# A minibinder against the asparagine loop of NIS_1507

An asparagine sits between a proline and an alanine in a loop of NIS_1507, a UPF0235 protein from Campylobacterota. That loop, a neighboring one and several lysines make up the site, which an 83-residue minibinder meets with two helices. All structures and outcomes here come from computation rather than experiment.

Target: MWYKIEDDQVHMFIKAQPNASKNKIAGILGDSLKIAIKAPAVEGAANKELVKFLSKTFKVAKSDIVFASGETSKRKHIVMPYNKKIDDFIKELTQ

Starting binder: GEEEEEEEEEDDEEVRDRFEDRMDPVFQFANDLIDLLEENGNIEEARRLQRLLNRFFIAFQRFLRRHPREVRRIIERLEEAEQ

This is the structural model for those sequences.
């Protein structure tokens, strides 16, 4: 499962794909949410862009988006506050 | 008055988007190739290709940002060649 909800937080398991022409959620890939990132795969750049994209997409403050693991991996475990926008997204994607 | 048929309002961002959309499959393929090389144990080649792709991506984005008229000229010629 690409997500779990625990203690008012969503845990997302993300496969990041750098060097993309635009930031987008590209769908579910196995047990991960595939996210294309418009940034080179250079230390920190893709992570910064991913955080910015998630913040804008789900209306969550950047400081509330935490890497539980995967800062140096394409497969990332990210934790952020659960909210209505995220709930709507999950329902739309899994209906 | 009514706006006449002027050349499409050429928002430079819209032109860059068309160029980027055209390049997106190329970047996706390169990323998939790098992933495959890693999975098959060709780590050195994967790292070399990753470095090349990073440099190309950076140069590509810089070109798009700095040369809007050239970008427009190029994309229009490419679209003509496809017809």
């Amino acid at each position: 499962m690409w997500y779990k909800i625990e203690d008012d937080q969503v845990h997302m398991f993300i496969k990041a794909q750098p060097n993309a022409s635009k930031n987008k959620i590209a769908g579910i890939l196995g047990d991960s949410l595939k996210i294309a990132i418009k940034a080179p795969a250079v230390e920190g750049a893709a992570n910064k862009e991913l955080v910015k994209f998630l913040s804008k997409t789900f209306k969550v403050a950047k400081s509330d988006i935490v890497f539980a693991s995967g800062e140096t991996s394409k497969r990332k475990h990210i934790v952020m506050p659960y909210n209505k926008k995220i709930d709507d997204f999950i329902k739309e994607l899994t209906q | 008055g009514e706006e006449e048929e002027e050349e499409e309002e050429e928002d430079d961002e819209e032109v860059r988007d068309r160029f980027e959309d055209r390049m997106d499959p190329v970047f996706q393929f390169a990323n998939d190739l790098i992933d495959l090389l890693e999975e098959n144990g060709n780590i050195e080649e994967a790292r070399r290709l990753q470095r090349l792709l990073n440099r190309f991506f950076i140069a590509f984005q810089r070109f798009l940002r700095r040369h809007p008229r050239e970008v427009r000229r190029i994309i229009e010629r490419l679209e003509e060649a496809e017809q």

Each trial changes the template, the best design so far, and is compared with it. Changes always refer to binder residues.

## The loops and their flanking lysines

Trial 1 is L53Y/F57M, on helix 2. Leu53 rests against the target's Asn19, and Phe57 spans Asn19, Lys38, Ala39 and Pro40. Summary for the pair: a large predicted setback. No reliable binding pose emerges. Tyrosine may crowd the loop, or flexible methionine may replace the ring poorly.

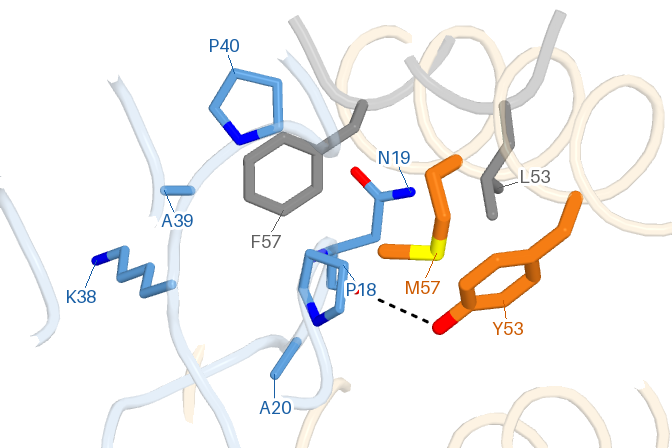
L53Y/F57M near target Asn19 and Pro40, with old side chains gray, new ones orange and target residues blue. In every panel, a dashed line is a polar contact in that particular model; some don't hold up in repeat predictions, and the text doesn't count them.

Trial 2 is D21A/Q61N. Asp21 forms a salt bridge with the target's Lys22, while Gln61 grazes Lys38. Summary line: D21A/Q61N and predicted binding. Direction: downward. Asn61 still grazes Lys38, but Ala21 has no lasting contact. The lost charge pair is a plausible cause, though untested alone.

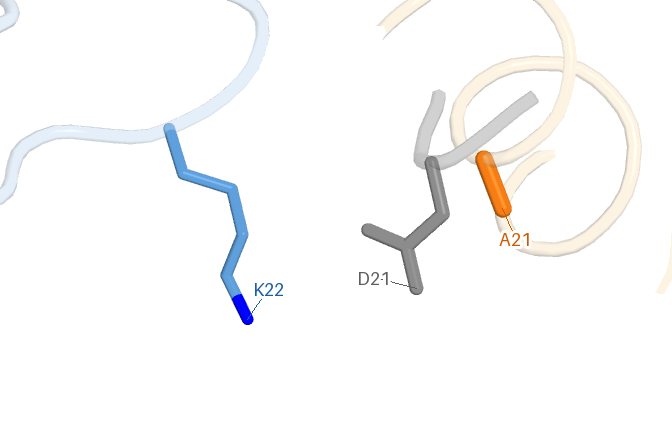
D21A beside target Lys22.

Trial 3 is E20S/E38M. Glu20 lies against the target's Ser21 and pairs with Lys38; Glu38 brushes Lys74. The predicted effect on binding is detrimental. Ser20 hardly reaches the target's Ser21, Met38 makes no stable contact, and the binder's Asn31 and Leu53 lose their packing. Serine may be too small here, but either change could be responsible.

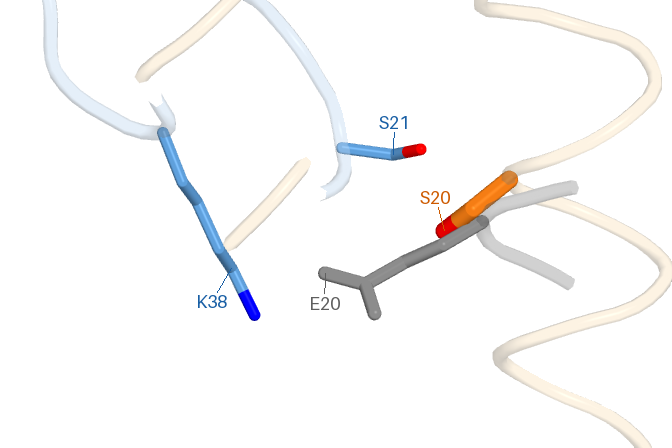
E20S with target Ser21 and Lys38.

Trial 4 is D35E. Asp35 forms salt bridges with the target's Lys15 and Lys74. Summary for D35E: a neutral change in predicted binding. Glu35 keeps Lys15 and trades Lys74 for Lys34, while hydrogen bonds elsewhere come and go. This lysine cluster seems to accept either acid.

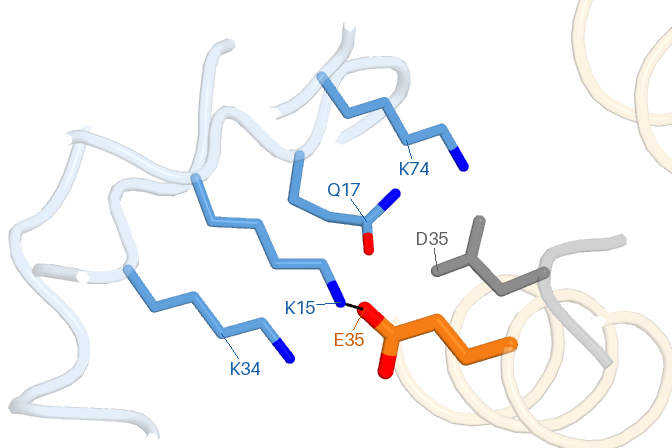
D35E among target Lys15, Lys34 and Lys74.

Trial 5 is E38L/F57Y. Glu38 only skims the target's Lys74, whereas Phe57 covers Asn19 and the stretch from Lys38 to Pro40. Summary line: E38L/F57Y and predicted binding. Direction: essentially none. Leu38 makes no lasting contact. Tyr57 lies across both loops and hydrogen-bonds to the backbone of target Ala20 and Ala39. Keeping the ring probably preserves the fit, and the added bonds bring no evident gain in this pairing.

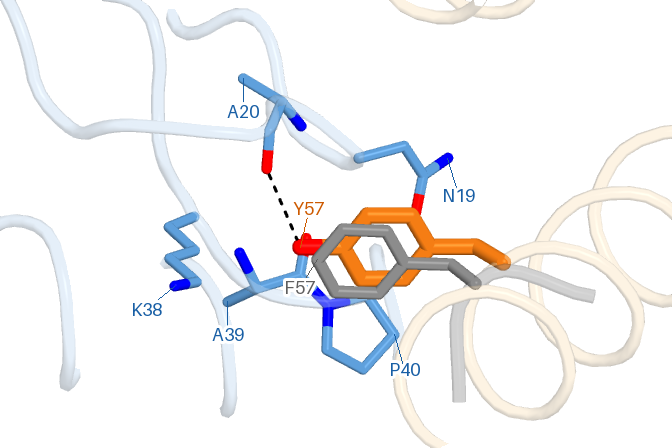
F57Y with target Asn19, Ala20, Ala39 and Pro40.

Trial 6 is E20N, at the glutamate that touches the target's Ser21 and pairs with Lys38. Its predicted effect on binding is favorable, and this design becomes the template. Asn20 gives up the salt bridge but stays against Ser21 and hydrogen-bonds to it through its own backbone. The binder's Asp24 also gains a backbone bond to that serine, and Phe27 moves onto it from Asn19. A shorter, neutral side chain may let helix 1 settle closer.

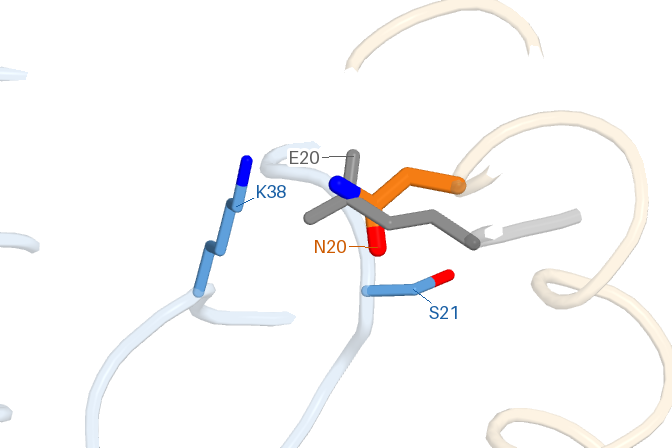
E20N with target Ser21 and Lys38.

## The helix faces around target Asn19

Trial 7 is N54D. Asn54 sits against the target's Asn19 and hydrogen-bonds to the backbone of Ala41. Summary for N54D: a large predicted setback. Asp54 keeps the Ala41 bond, adds one to Asn19 and contacts Pro40, while helix 1 loses contacts with target Ser21, Lys22 and Lys24 and gains others at Ser21. The contacts do not readily explain so large a drop.

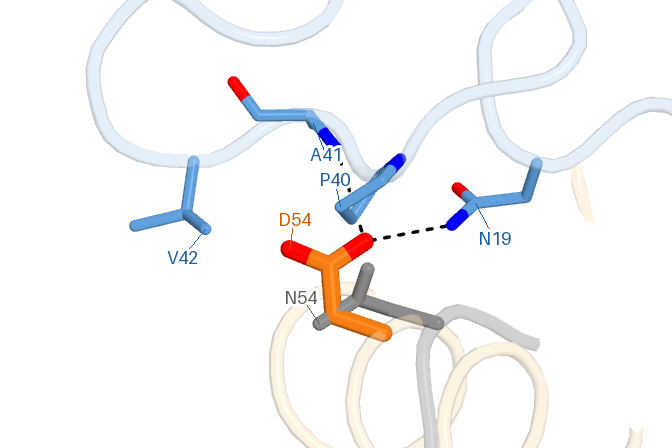
N54D with target Asn19, Pro40, Ala41 and Val42.

Trial 8 is F27L/F56L. Phe27 leans on the target's Ser21; Phe56 has no steady contact with the target. Summary line: F27L/F56L and predicted binding. Direction: sharply downward. Leu27 only brushes Asn19, and Leu56 remains uninvolved. Helix 1 loses its backbone bonds to Ser21 and its salt bridge to Lys22. The rings may support the interface or the binder's own fold, and their roles cannot be separated here.

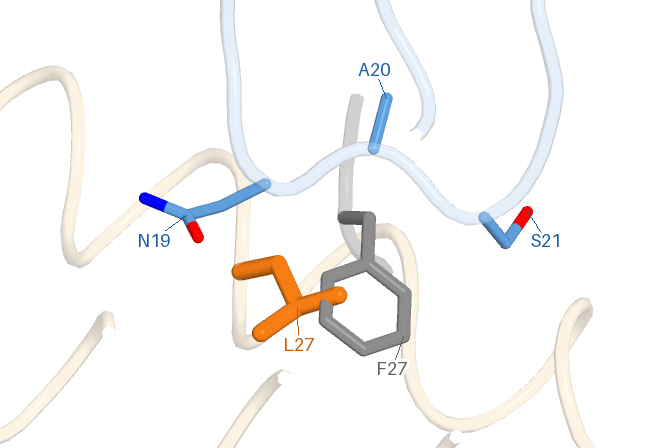
F27L with target Asn19, Ala20 and Ser21.

Trial 9 is L53I/F60K. Leu53 rests on the target's Asn19, and Phe60 makes no lasting contact. The predicted effect on binding is favorable, so both changes enter the template. The pose shifts, with Ile53 grazing Asn19 and Lys60 grazing the target's Ser21. The binder's Asp17 takes over the Lys22 salt bridge from Asp21, and Asp24 now bonds to the backbone of Ser21, replacing the bonds made by the binder's backbone. The gain probably comes from this reseating, which neither change can claim alone.

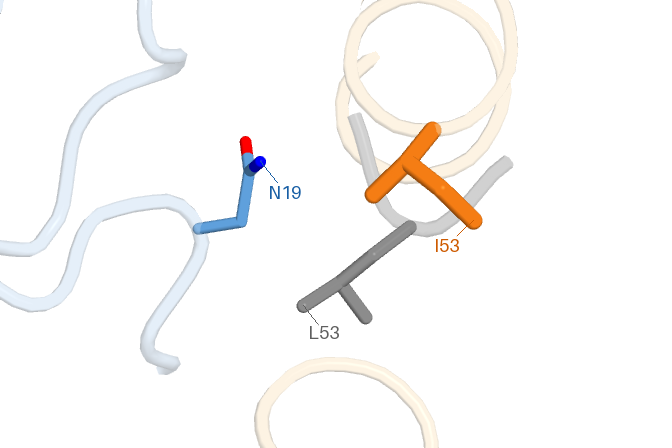
L53I beside target Asn19.

Trial 10 is D17F/I58R. Asp17 pairs with the target's Lys22, and Ile58 sits against Pro40. Summary for D17F/I58R: a severe predicted setback. The complex has no dependable pose. One change removes a charge partner and the other puts a long cation against a nonpolar ring, so either could be at fault.

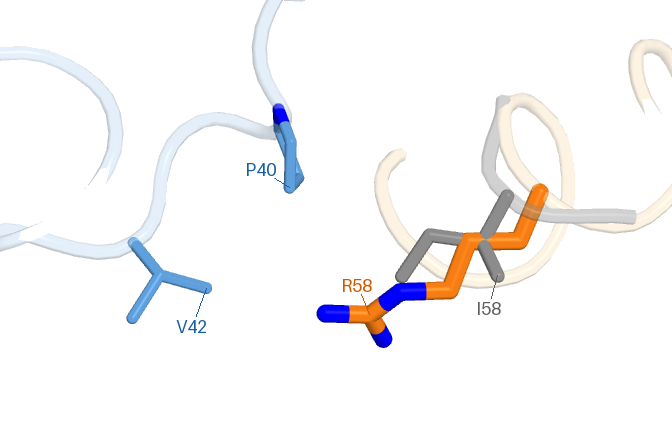
I58R with target Pro40 and Val42.

Trial 11 is Q50Y/I53Q. Gln50 contacts the target's Ala41 and hydrogen-bonds to Lys74, while Ile53 lightly touches Asn19. Summary line: Q50Y/I53Q and predicted binding. Direction: steeply downward. The binder again cannot be placed with confidence. Tyrosine may be too bulky at 50, or position 53 may need an aliphatic side chain.

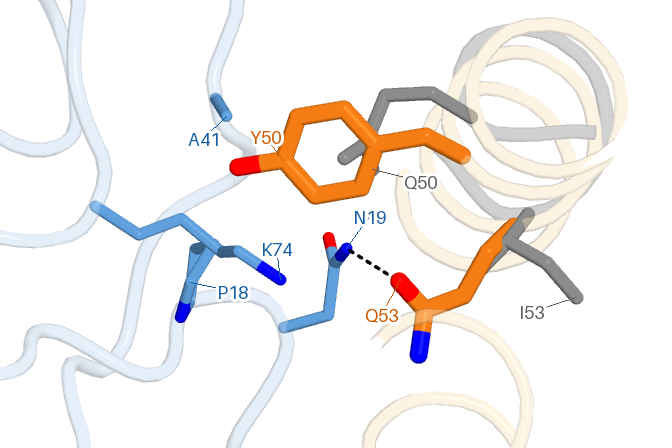
Q50Y/I53Q with target Asn19, Ala41 and Lys74.

## Helix 1, the N-terminus and the target's Pro40 loop

Trial 12 is Q28E. Gln28 skims the target's Gln17, Pro18 and Ala20. The predicted effect on binding is neutral. Glu28 makes no lasting contact, which suggests those light touches contribute little.

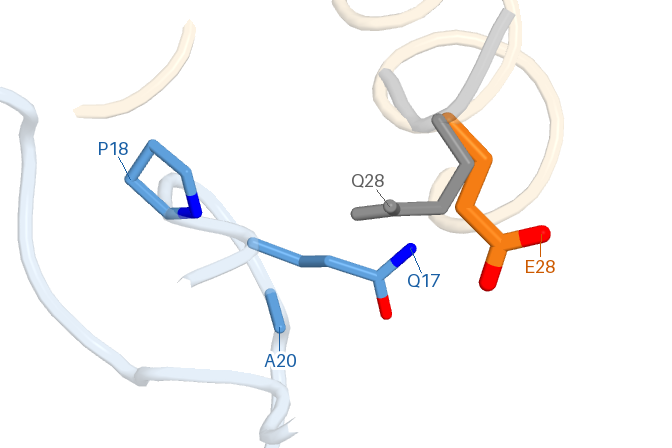
Q28E near target Gln17, Pro18 and Ala20.

Trial 13 is G1N, at a terminal glycine with no steady target contact. Summary for G1N: a neutral change in predicted binding. Asn1 also stays clear, probably too distant to matter.

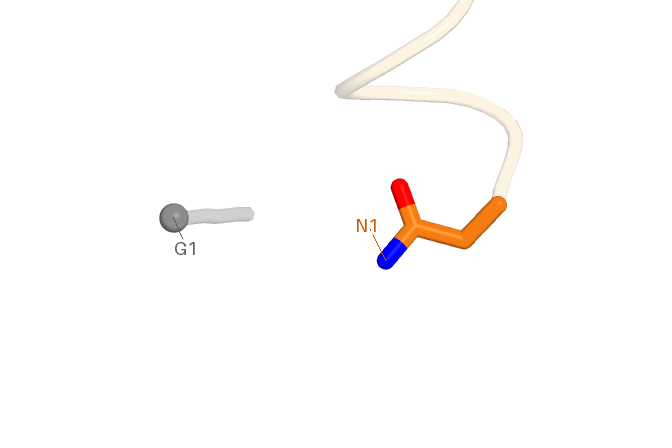
G1N, with the old binder laid onto the new pose and no target residue close enough to draw.

Trial 14 is G1N/I53V. Gly1 is away from the target, and Ile53 brushes its Asn19. Summary line: G1N/I53V and predicted binding. Direction: essentially none. Asn1 remains apart, and Val53 keeps the light touch. Since G1N alone is neutral, valine appears to be an adequate substitute for isoleucine.

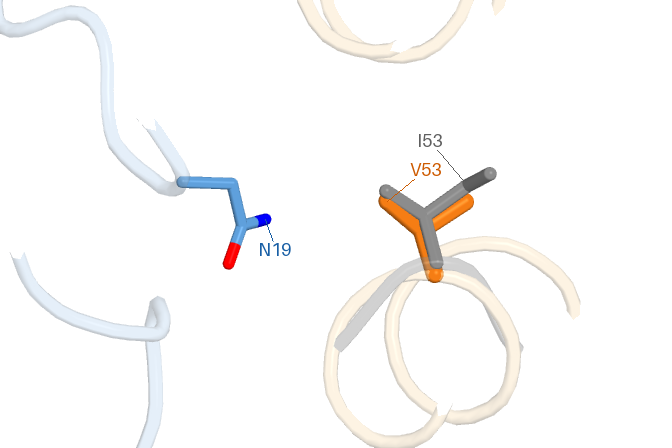
I53V beside target Asn19.

Trial 15 is D24Y/F57Q. Asp24 hydrogen-bonds to the side chain and backbone of the target's Ser21; Phe57 covers Asn19, Ala20, Ala39 and Pro40. The predicted effect on binding is strongly detrimental. No credible pose is found. Losing either the compact hydrogen-bond acceptor or the ring that spans both loops could account for this.

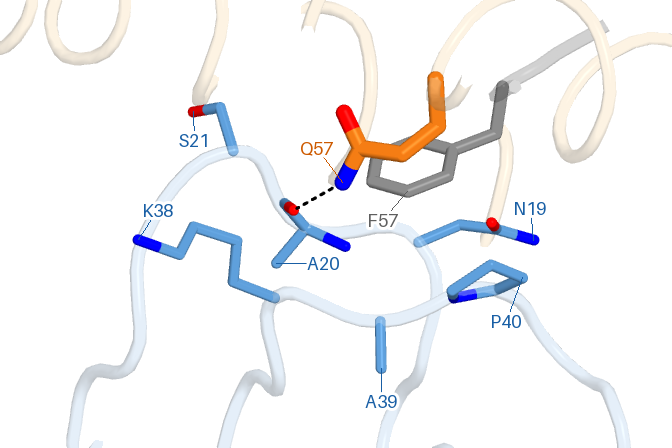
F57Q with target Asn19, Ala20, Ala39 and Pro40.

Trial 16 is P25L/N54D. Pro25, within helix 1, has no steady target contact. Asn54 now hydrogen-bonds to the target's Asn19 and the Ala41 backbone, and lies against Pro40, Ala41 and Val42. Summary for P25L/N54D: a predicted improvement, and both changes are kept. Asp54 retains those contacts and adds a bond to the Val42 backbone, while Leu25 stays off the target. The binder's Asn31 trades its bond to the Pro18 backbone for bonds to Asn19 and Lys74.

A carboxylate suits backbone NH groups, and replacing proline may regularize the helix. Yet N54D alone fares far worse in trial 7, so its value seems to depend on context, perhaps Leu25 or the pose adopted in trial 9.

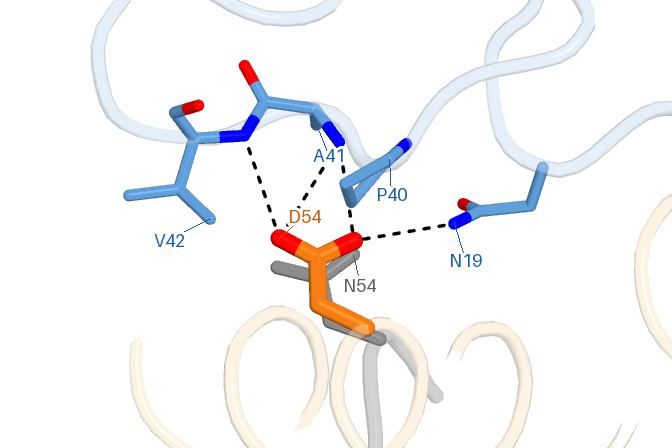
N54D with target Asn19, Pro40, Ala41 and Val42.

## The whole interface

The best design, from trial 16, carries E20N/P25L/L53I/N54D/F60K. Its modelled interface is confident, and its predicted binding is far better than that of the starting binder.

Final binder: GEEEEEEEEEDDEEVRDRFNDRMDLVFQFANDLIDLLEENGNIEEARRLQRLIDRFFIAKQRFLRRHPREVRRIIERLEEAEQ

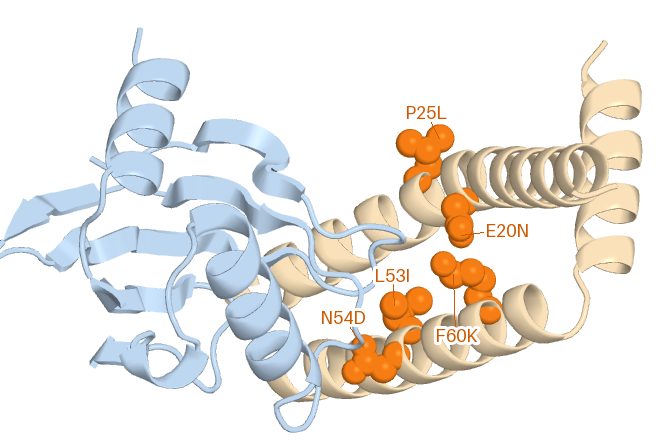
The final complex, with the target pale blue, the binder pale orange and side chains that differ from the start as orange spheres.

On helix 1, the predictions favor acids facing the target's lysines: Asp17 at Lys22, and aspartate or glutamate at 35 near Lys15. The binder's Asn20 and Asp24 supply compact polar groups at target Ser21, while Phe27 and Asn31 meet Asn19.

On helix 2, they favor an aromatic ring at 57 across both target loops, nonpolar Ile58 against Pro40, Gln50 between Ala41 and Lys74, and a modest aliphatic residue at 53. Position 54 suits a short hydrogen-bonding side chain at the Ala41 backbone, with aspartate favored only alongside Leu25, Ile53 and Lys60.

The predictions argue against removing the rings at 27, 56 or 57, placing bulky aromatics at 17, 24, 50 or 53, putting glutamine at 53 or arginine at 58, and leaving target Lys22 without an acid. These cautions rest on paired changes, so each is less certain on its own.